The target is an RES domain-containing protein from Alphaproteobacteria.

Target sequence: MNSYETFAGVDAFQKFSREVALCRRYLRSPGSERFLRAVAATCEERLRPVAAGETFWRAQIGHGWVHDTEAGRRMRGPHPETRMKPLPDRASEGRINPKGIPCLYFATTREVAMSEVRPWIGSFVSVGRFQTTRGLIVADCSLLHDYVARVAEHPSPAEIEKIVWANIDRAFSRPVTRSDDTAEYAATQVLAELFRAEGYDGVMYGSALSANGKNVALFDLGCAEQVDSAVFTVRRASFEFDEVAP

Starting minibinder sequence: SELEDYQDRYMEHMENYIESIEEIMQDMMEAGGKDAEEYMEMIEDTLEEMMNLMKQMMEIEEMFMKKAMQ

All structures and binding effects described here are computed predictions, not experimental measurements.

The first trial puts glutamine in place of the binder's Asp8, and predicted recognition of the target is about equal to that of the starting design. In helix 1, the aspartate hydrogen-bonds to the backbone of target Arg178 and Ser179. Glutamine still rests against Arg178 but loses these bonds, which suggests that they contribute little. The starting design remains the reference, the best design so far, on which each new substitution is made.

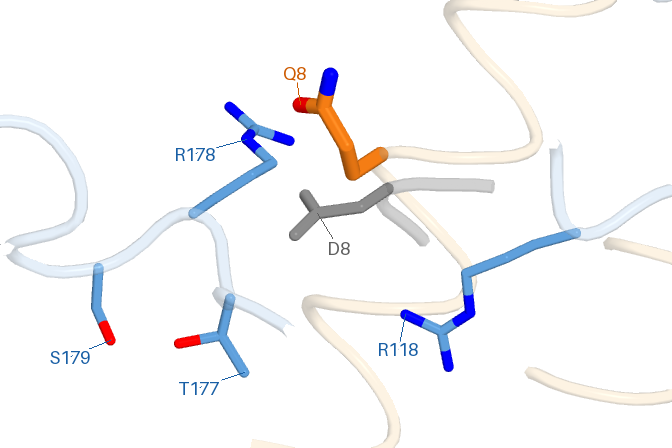
Glutamine (orange) in place of binder Asp8 (gray), with target Arg118, Thr177, Arg178 and Ser179 in blue. In every panel, a dashed line is a polar contact in that particular model; the description keeps to bonds found in a majority of the models.

The predicted effect of tryptophan in place of binder Glu23 is essentially neutral. This helix 1 glutamate forms a salt bridge with target Arg83, whereas the indole ring lies against target Pro80. The new nonpolar contact may compensate for the lost ion pair, or neither may matter much. The reference is unchanged.

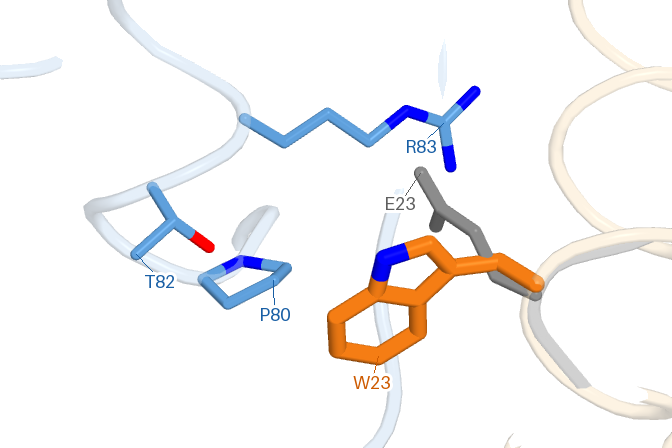
Tryptophan in place of binder Glu23, with target Pro80, Thr82 and Arg83.

Glutamine in place of binder Glu49, in helix 2, is predicted to favor complex formation. The amide keeps the glutamate's hydrogen bond to target His63 and its contact with target Phe124, but gives up the salt bridge to target Arg76. Binder Asp45 now pairs with that arginine, and binder Asp35 gains a salt bridge to target Arg74. Removing a charge may therefore let other acidic groups find better partners. Gln49 is carried forward in the new reference.

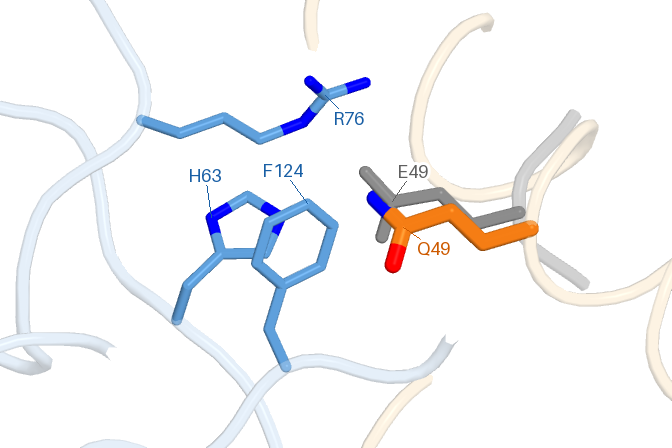
Glutamine in place of binder Glu49, with target His63, Arg76 and Phe124.

The next trial combines asparagine in place of Arg9, isoleucine in place of Tyr10 and glutamate in place of His13, all in the binder's helix 1. The variant's modelled affinity is far lower than that of the reference. Before the change, Arg9 hydrogen-bonds to the backbone of target Arg118 and Pro119, and Tyr10 grazes target Trp120. His13 lies against target Ile61, Pro119 and Trp120, bonding to the tryptophan's backbone. The variant cannot be placed reliably on the target, and no single substitution can be blamed. None is kept.

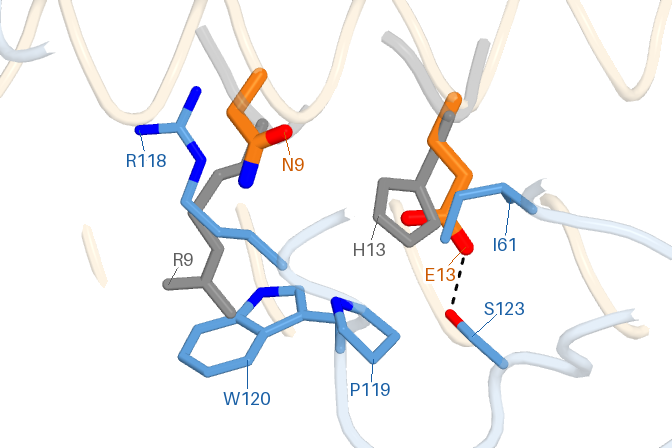
Glutamate in place of binder His13 and asparagine in place of binder Arg9, with target Ile61, Arg118, Pro119 and Trp120.

If glutamate stood in place of binder Asp45, binding would be expected to suffer. Either side chain at this helix 2 position touches target Trp65 and forms a salt bridge with target Arg76, so the contacts do not explain the loss. The shorter aspartate stays.

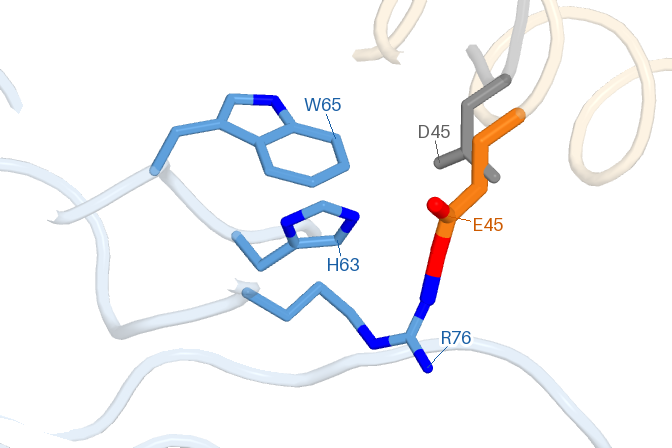
Glutamate in place of binder Asp45, with target His63, Trp65 and Arg76.

Here tryptophan in place of binder Arg9 is examined, and predicted binding is enhanced by it. The arginine bonds to the target backbone but holds its positive charge close to target Arg118. Tryptophan lies against target Arg118 and Trp120 and hydrogen-bonds to the backbone of Val117 and Arg118. Relief of charge repulsion and the packing of a broad aromatic ring plausibly both help. Elsewhere on the binder, His13 gains a bond to the backbone of target Val117 and Tyr17 meets target Ile61, while Tyr6 leaves target Trp120 and Asp8 leaves target Thr177 and Arg178. Trp9 joins Gln49 in the reference.

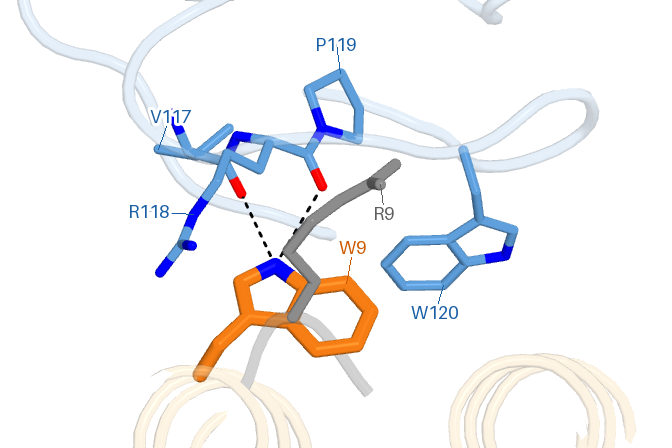
Tryptophan in place of binder Arg9, with target Val117, Arg118, Pro119 and Trp120.

With tryptophan in place of binder Tyr6, computed recognition of the target roughly matches that of the reference. The tyrosine, early in helix 1, only brushes target Arg118, while the larger ring settles against it. Target Arg178 also gains a backbone hydrogen bond with binder Ser1 and a salt bridge with binder Asp8. These added contacts bring no evident benefit, and the reference stands.

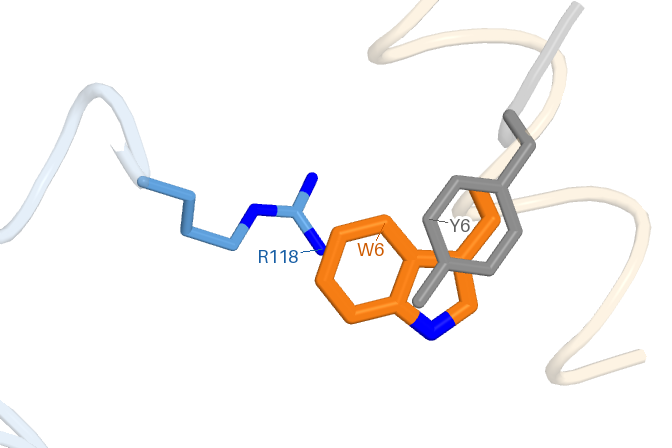
Tryptophan in place of binder Tyr6, with target Arg118.

The modelled effect of aspartate in place of binder Ser20 is strongly detrimental. The hydrogen bond from this helix 1 serine to target Arg83 becomes a salt bridge, and binder His13 gains contact with target Trp120. However, the backbone of binder Asn16 loses its bond to Arg83, binder Asp5 its salt bridge to target Arg118, and binder Trp9 its bond to target Val117. A carboxylate is larger than a hydroxyl and costlier to strip of water, and accommodating it may unsettle the helix's fit. Ser20 is retained.

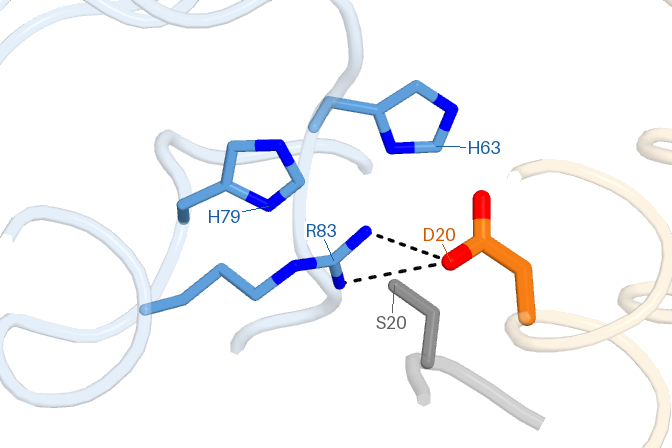
Aspartate in place of binder Ser20, with target His63, His79 and Arg83.

Serine in place of binder Asn52 is predicted to leave complex formation largely unaffected. The asparagine in helix 2 scarcely reaches target Trp120, whereas serine forms a hydrogen bond to it. Such a bond may do little more than replace one to water. The reference does not change.

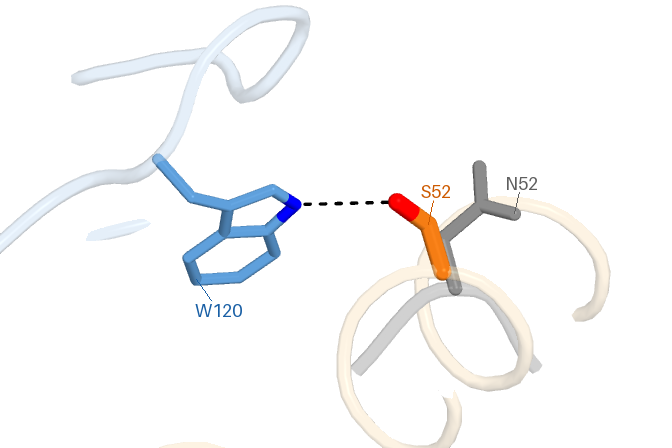
Serine in place of binder Asn52, with target Trp120.

With serine in place of binder Asn16, computed affinity appears far lower than that of the reference. Both residues hydrogen-bond from helix 1 to target Arg83, but only asparagine also reaches the backbone of target Ile61. The variant additionally loses the contact between binder Tyr17 and that isoleucine. The longer amide seems to tie these parts of the target surface to the binder, and it stays.

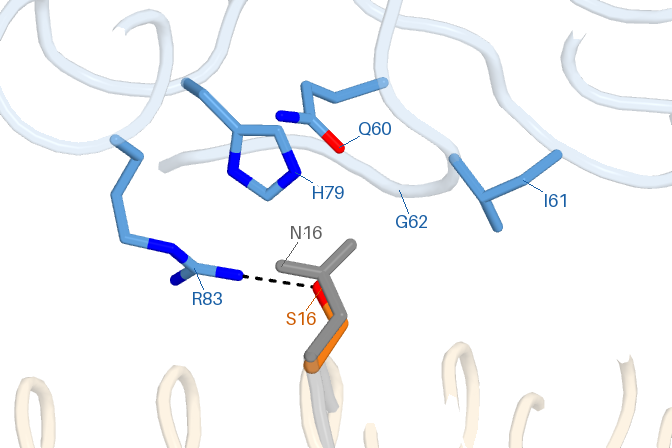
Serine in place of binder Asn16, with target Gln60, Ile61, Gly62, His79 and Arg83.

If arginine stood in place of binder Glu19, predicted binding would be virtually untouched. This helix 1 position still contacts target Arg83, although a salt bridge gives way to neighboring like charges, and binder Ser1 gains a backbone hydrogen bond with target Arg178. As at position 23, the ion pair seems dispensable, perhaps because water screens the charges. The substitution is not adopted.

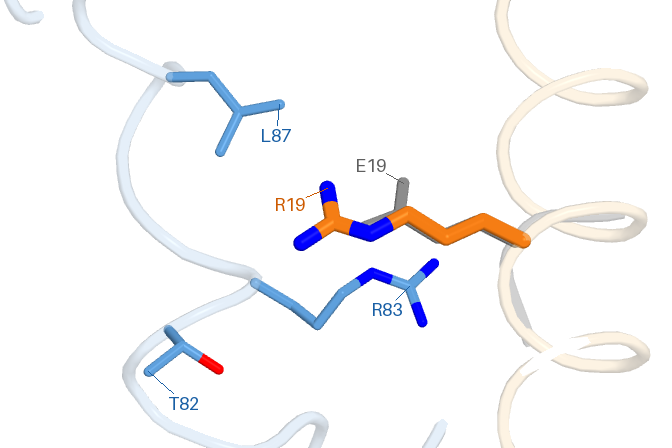
Arginine in place of binder Glu19, with target Thr82, Arg83 and Leu87.

This trial examines valine in place of binder Glu38, which greatly diminishes predicted binding. From helix 2, the glutamate lies against target Arg73 and Arg74, engaging the latter through a salt bridge and a hydrogen bond to its backbone. The valine side chain can form neither, and its branched shape is less suited to a helix. No dependable bound arrangement emerges for the variant, so an anchoring role for Glu38 is an inference. The glutamate remains.

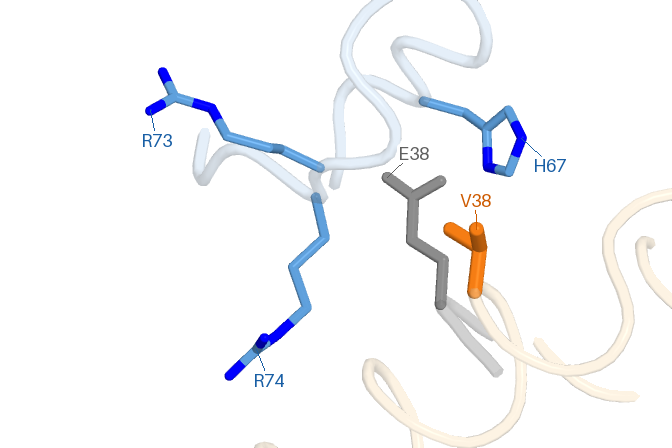
Valine in place of binder Glu38, with target His67, Arg73 and Arg74.

In a binder carrying arginine in place of His13, aspartate in place of Ile24 and isoleucine in place of Gln56, predicted recognition is far poorer than in the reference. In helix 1 of the reference, His13 contacts target Ile61 and the backbone of Val117, and Ile24 rests on target Trp65. Gln56, in helix 2, meets target Trp120. Placing charges beside nonpolar surfaces could be costly, but the variant has no trustworthy modelled complex and the substitutions cannot be judged separately. All are set aside.

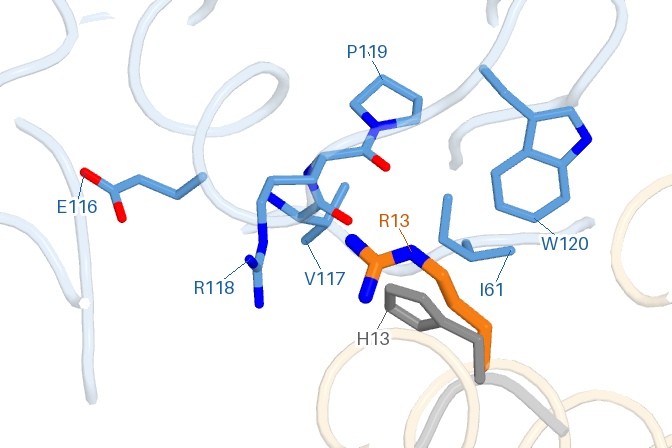
Arginine in place of binder His13, with the variant overlaid on the reference's pose beside target Ile61, Val117, Arg118 and Trp120.

The joint effect of tryptophan in place of Tyr6, valine in place of His13 and serine in place of Asn52 in the binder is predicted to be favorable. Trp6 again lies against target Arg118, and Ser52 again bonds to target Trp120. Valine keeps the histidine's contact with target Ile61 and trades its bond to the backbone of target Val117 for packing against Trp120. Meanwhile, binder Trp9 loses its bond to the backbone of target Arg118. The substitutions at 6 and 52 are each neutral on this same reference, which points to a good nonpolar fit for Val13. Valine is not tested alone, however, so the gain may require the combination. All three enter the reference.

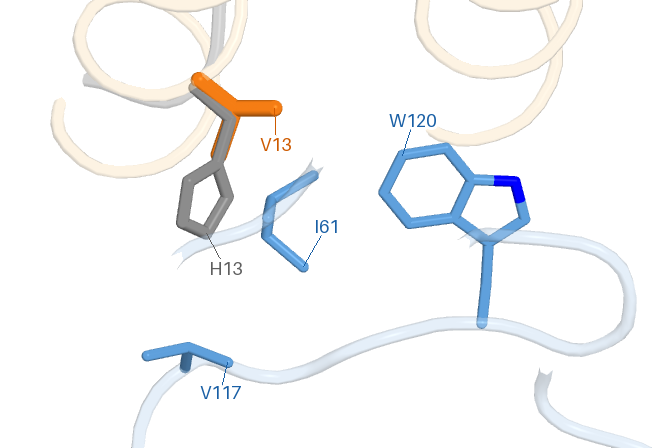
Valine in place of binder His13, with target Ile61, Val117 and Trp120.

On this new reference, aspartate in place of binder Ser20 is predicted to disfavor complex formation. A salt bridge again replaces the hydrogen bond to target Arg83, and the backbone of binder Asn16 again loses its bond to that arginine. Binder Tyr17 and Ile24 part from target Ile61 and Trp65, respectively, although binder Asp45 gains a bond to target His63. The penalty is smaller than before, but its recurrence suggests that aspartate fits this site poorly. Serine is kept.

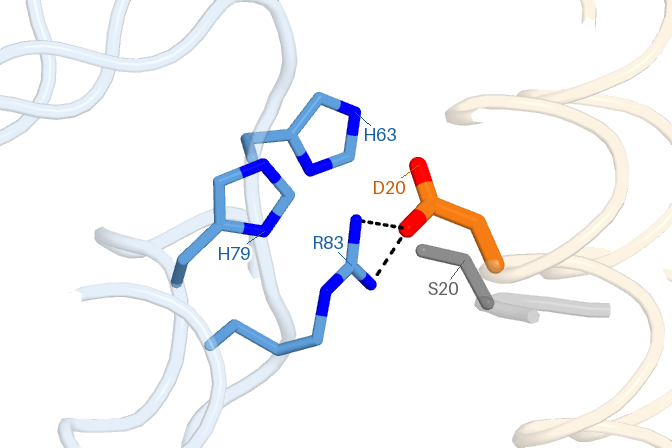
Aspartate in place of binder Ser20, shown beside target His63, His79 and Arg83.

With tyrosine in place of binder Ile24, modelled affinity seems far lower than that of the reference. Tyrosine preserves the contact with target Trp65 and adds a hydrogen bond to it. Yet binder Tyr17 loses target Ile61, and binder Glu19 loses its contact and salt bridge with target Arg83. The bulky ring may push helix 1 out of position, and Ile24 is retained.

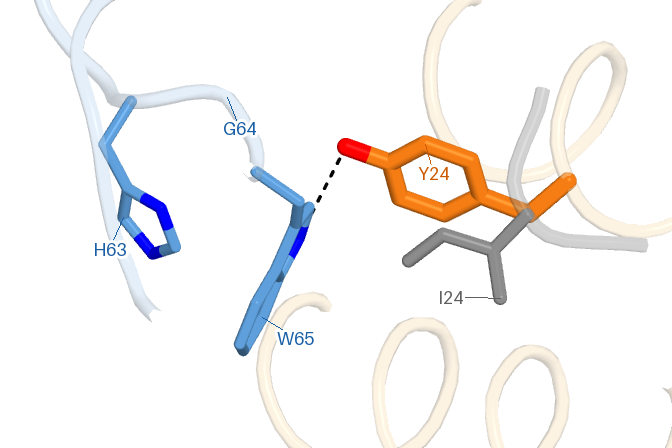
Tyrosine in place of binder Ile24, with target His63, Gly64 and Trp65.

The best design overall carries Trp6, Trp9, Val13, Gln49 and Ser52. It is predicted to bind far better than the starting design, and its interface is modelled with confidence.

Final sequence: SELEDWQDWYMEVMENYIESIEEIMQDMMEAGGKDAEEYMEMIEDTLEQMMSLMKQMMEIEEMFMKKAMQ

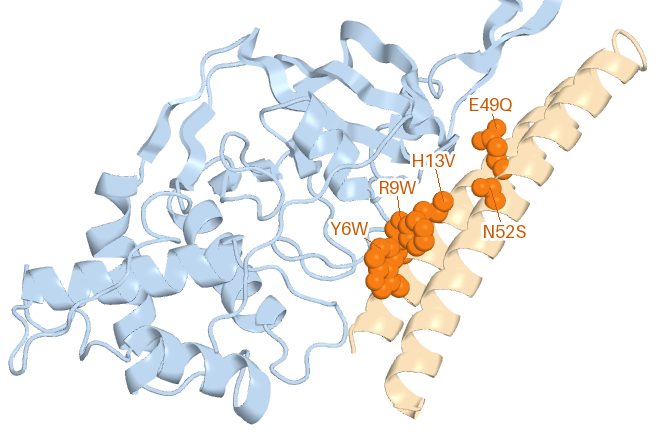
The whole final complex, with the target in pale blue, the binder in pale orange and side chains that differ from the start as orange spheres.

The predictions favor a binder that covers target Ile61, Arg118 and Trp120 with uncharged, largely nonpolar side chains: tryptophan at position 9, and valine at 13 in company with Trp6 and Ser52. Near target Arg83, they favor neutral hydrogen-bonding residues, with asparagine at binder position 16 and a small serine at 20. Against target Trp65, a compact aliphatic residue suits position 24. Along helix 2, they favor glutamate at 38 facing target Arg73 and Arg74, aspartate at 45 facing target Arg76, and a neutral amide at 49 beside target His63 and Phe124. Binder positions 8, 19 and 23 tolerate the substitutions tried.

The predictions argue against a positive charge at binder position 9, a shortened side chain at 16, aspartate at 20, a bulky ring at 24, valine at 38 and a longer acid at 45. An added salt bridge or hydrogen bond does not by itself promise better predicted binding, particularly when neighboring contacts are lost with it.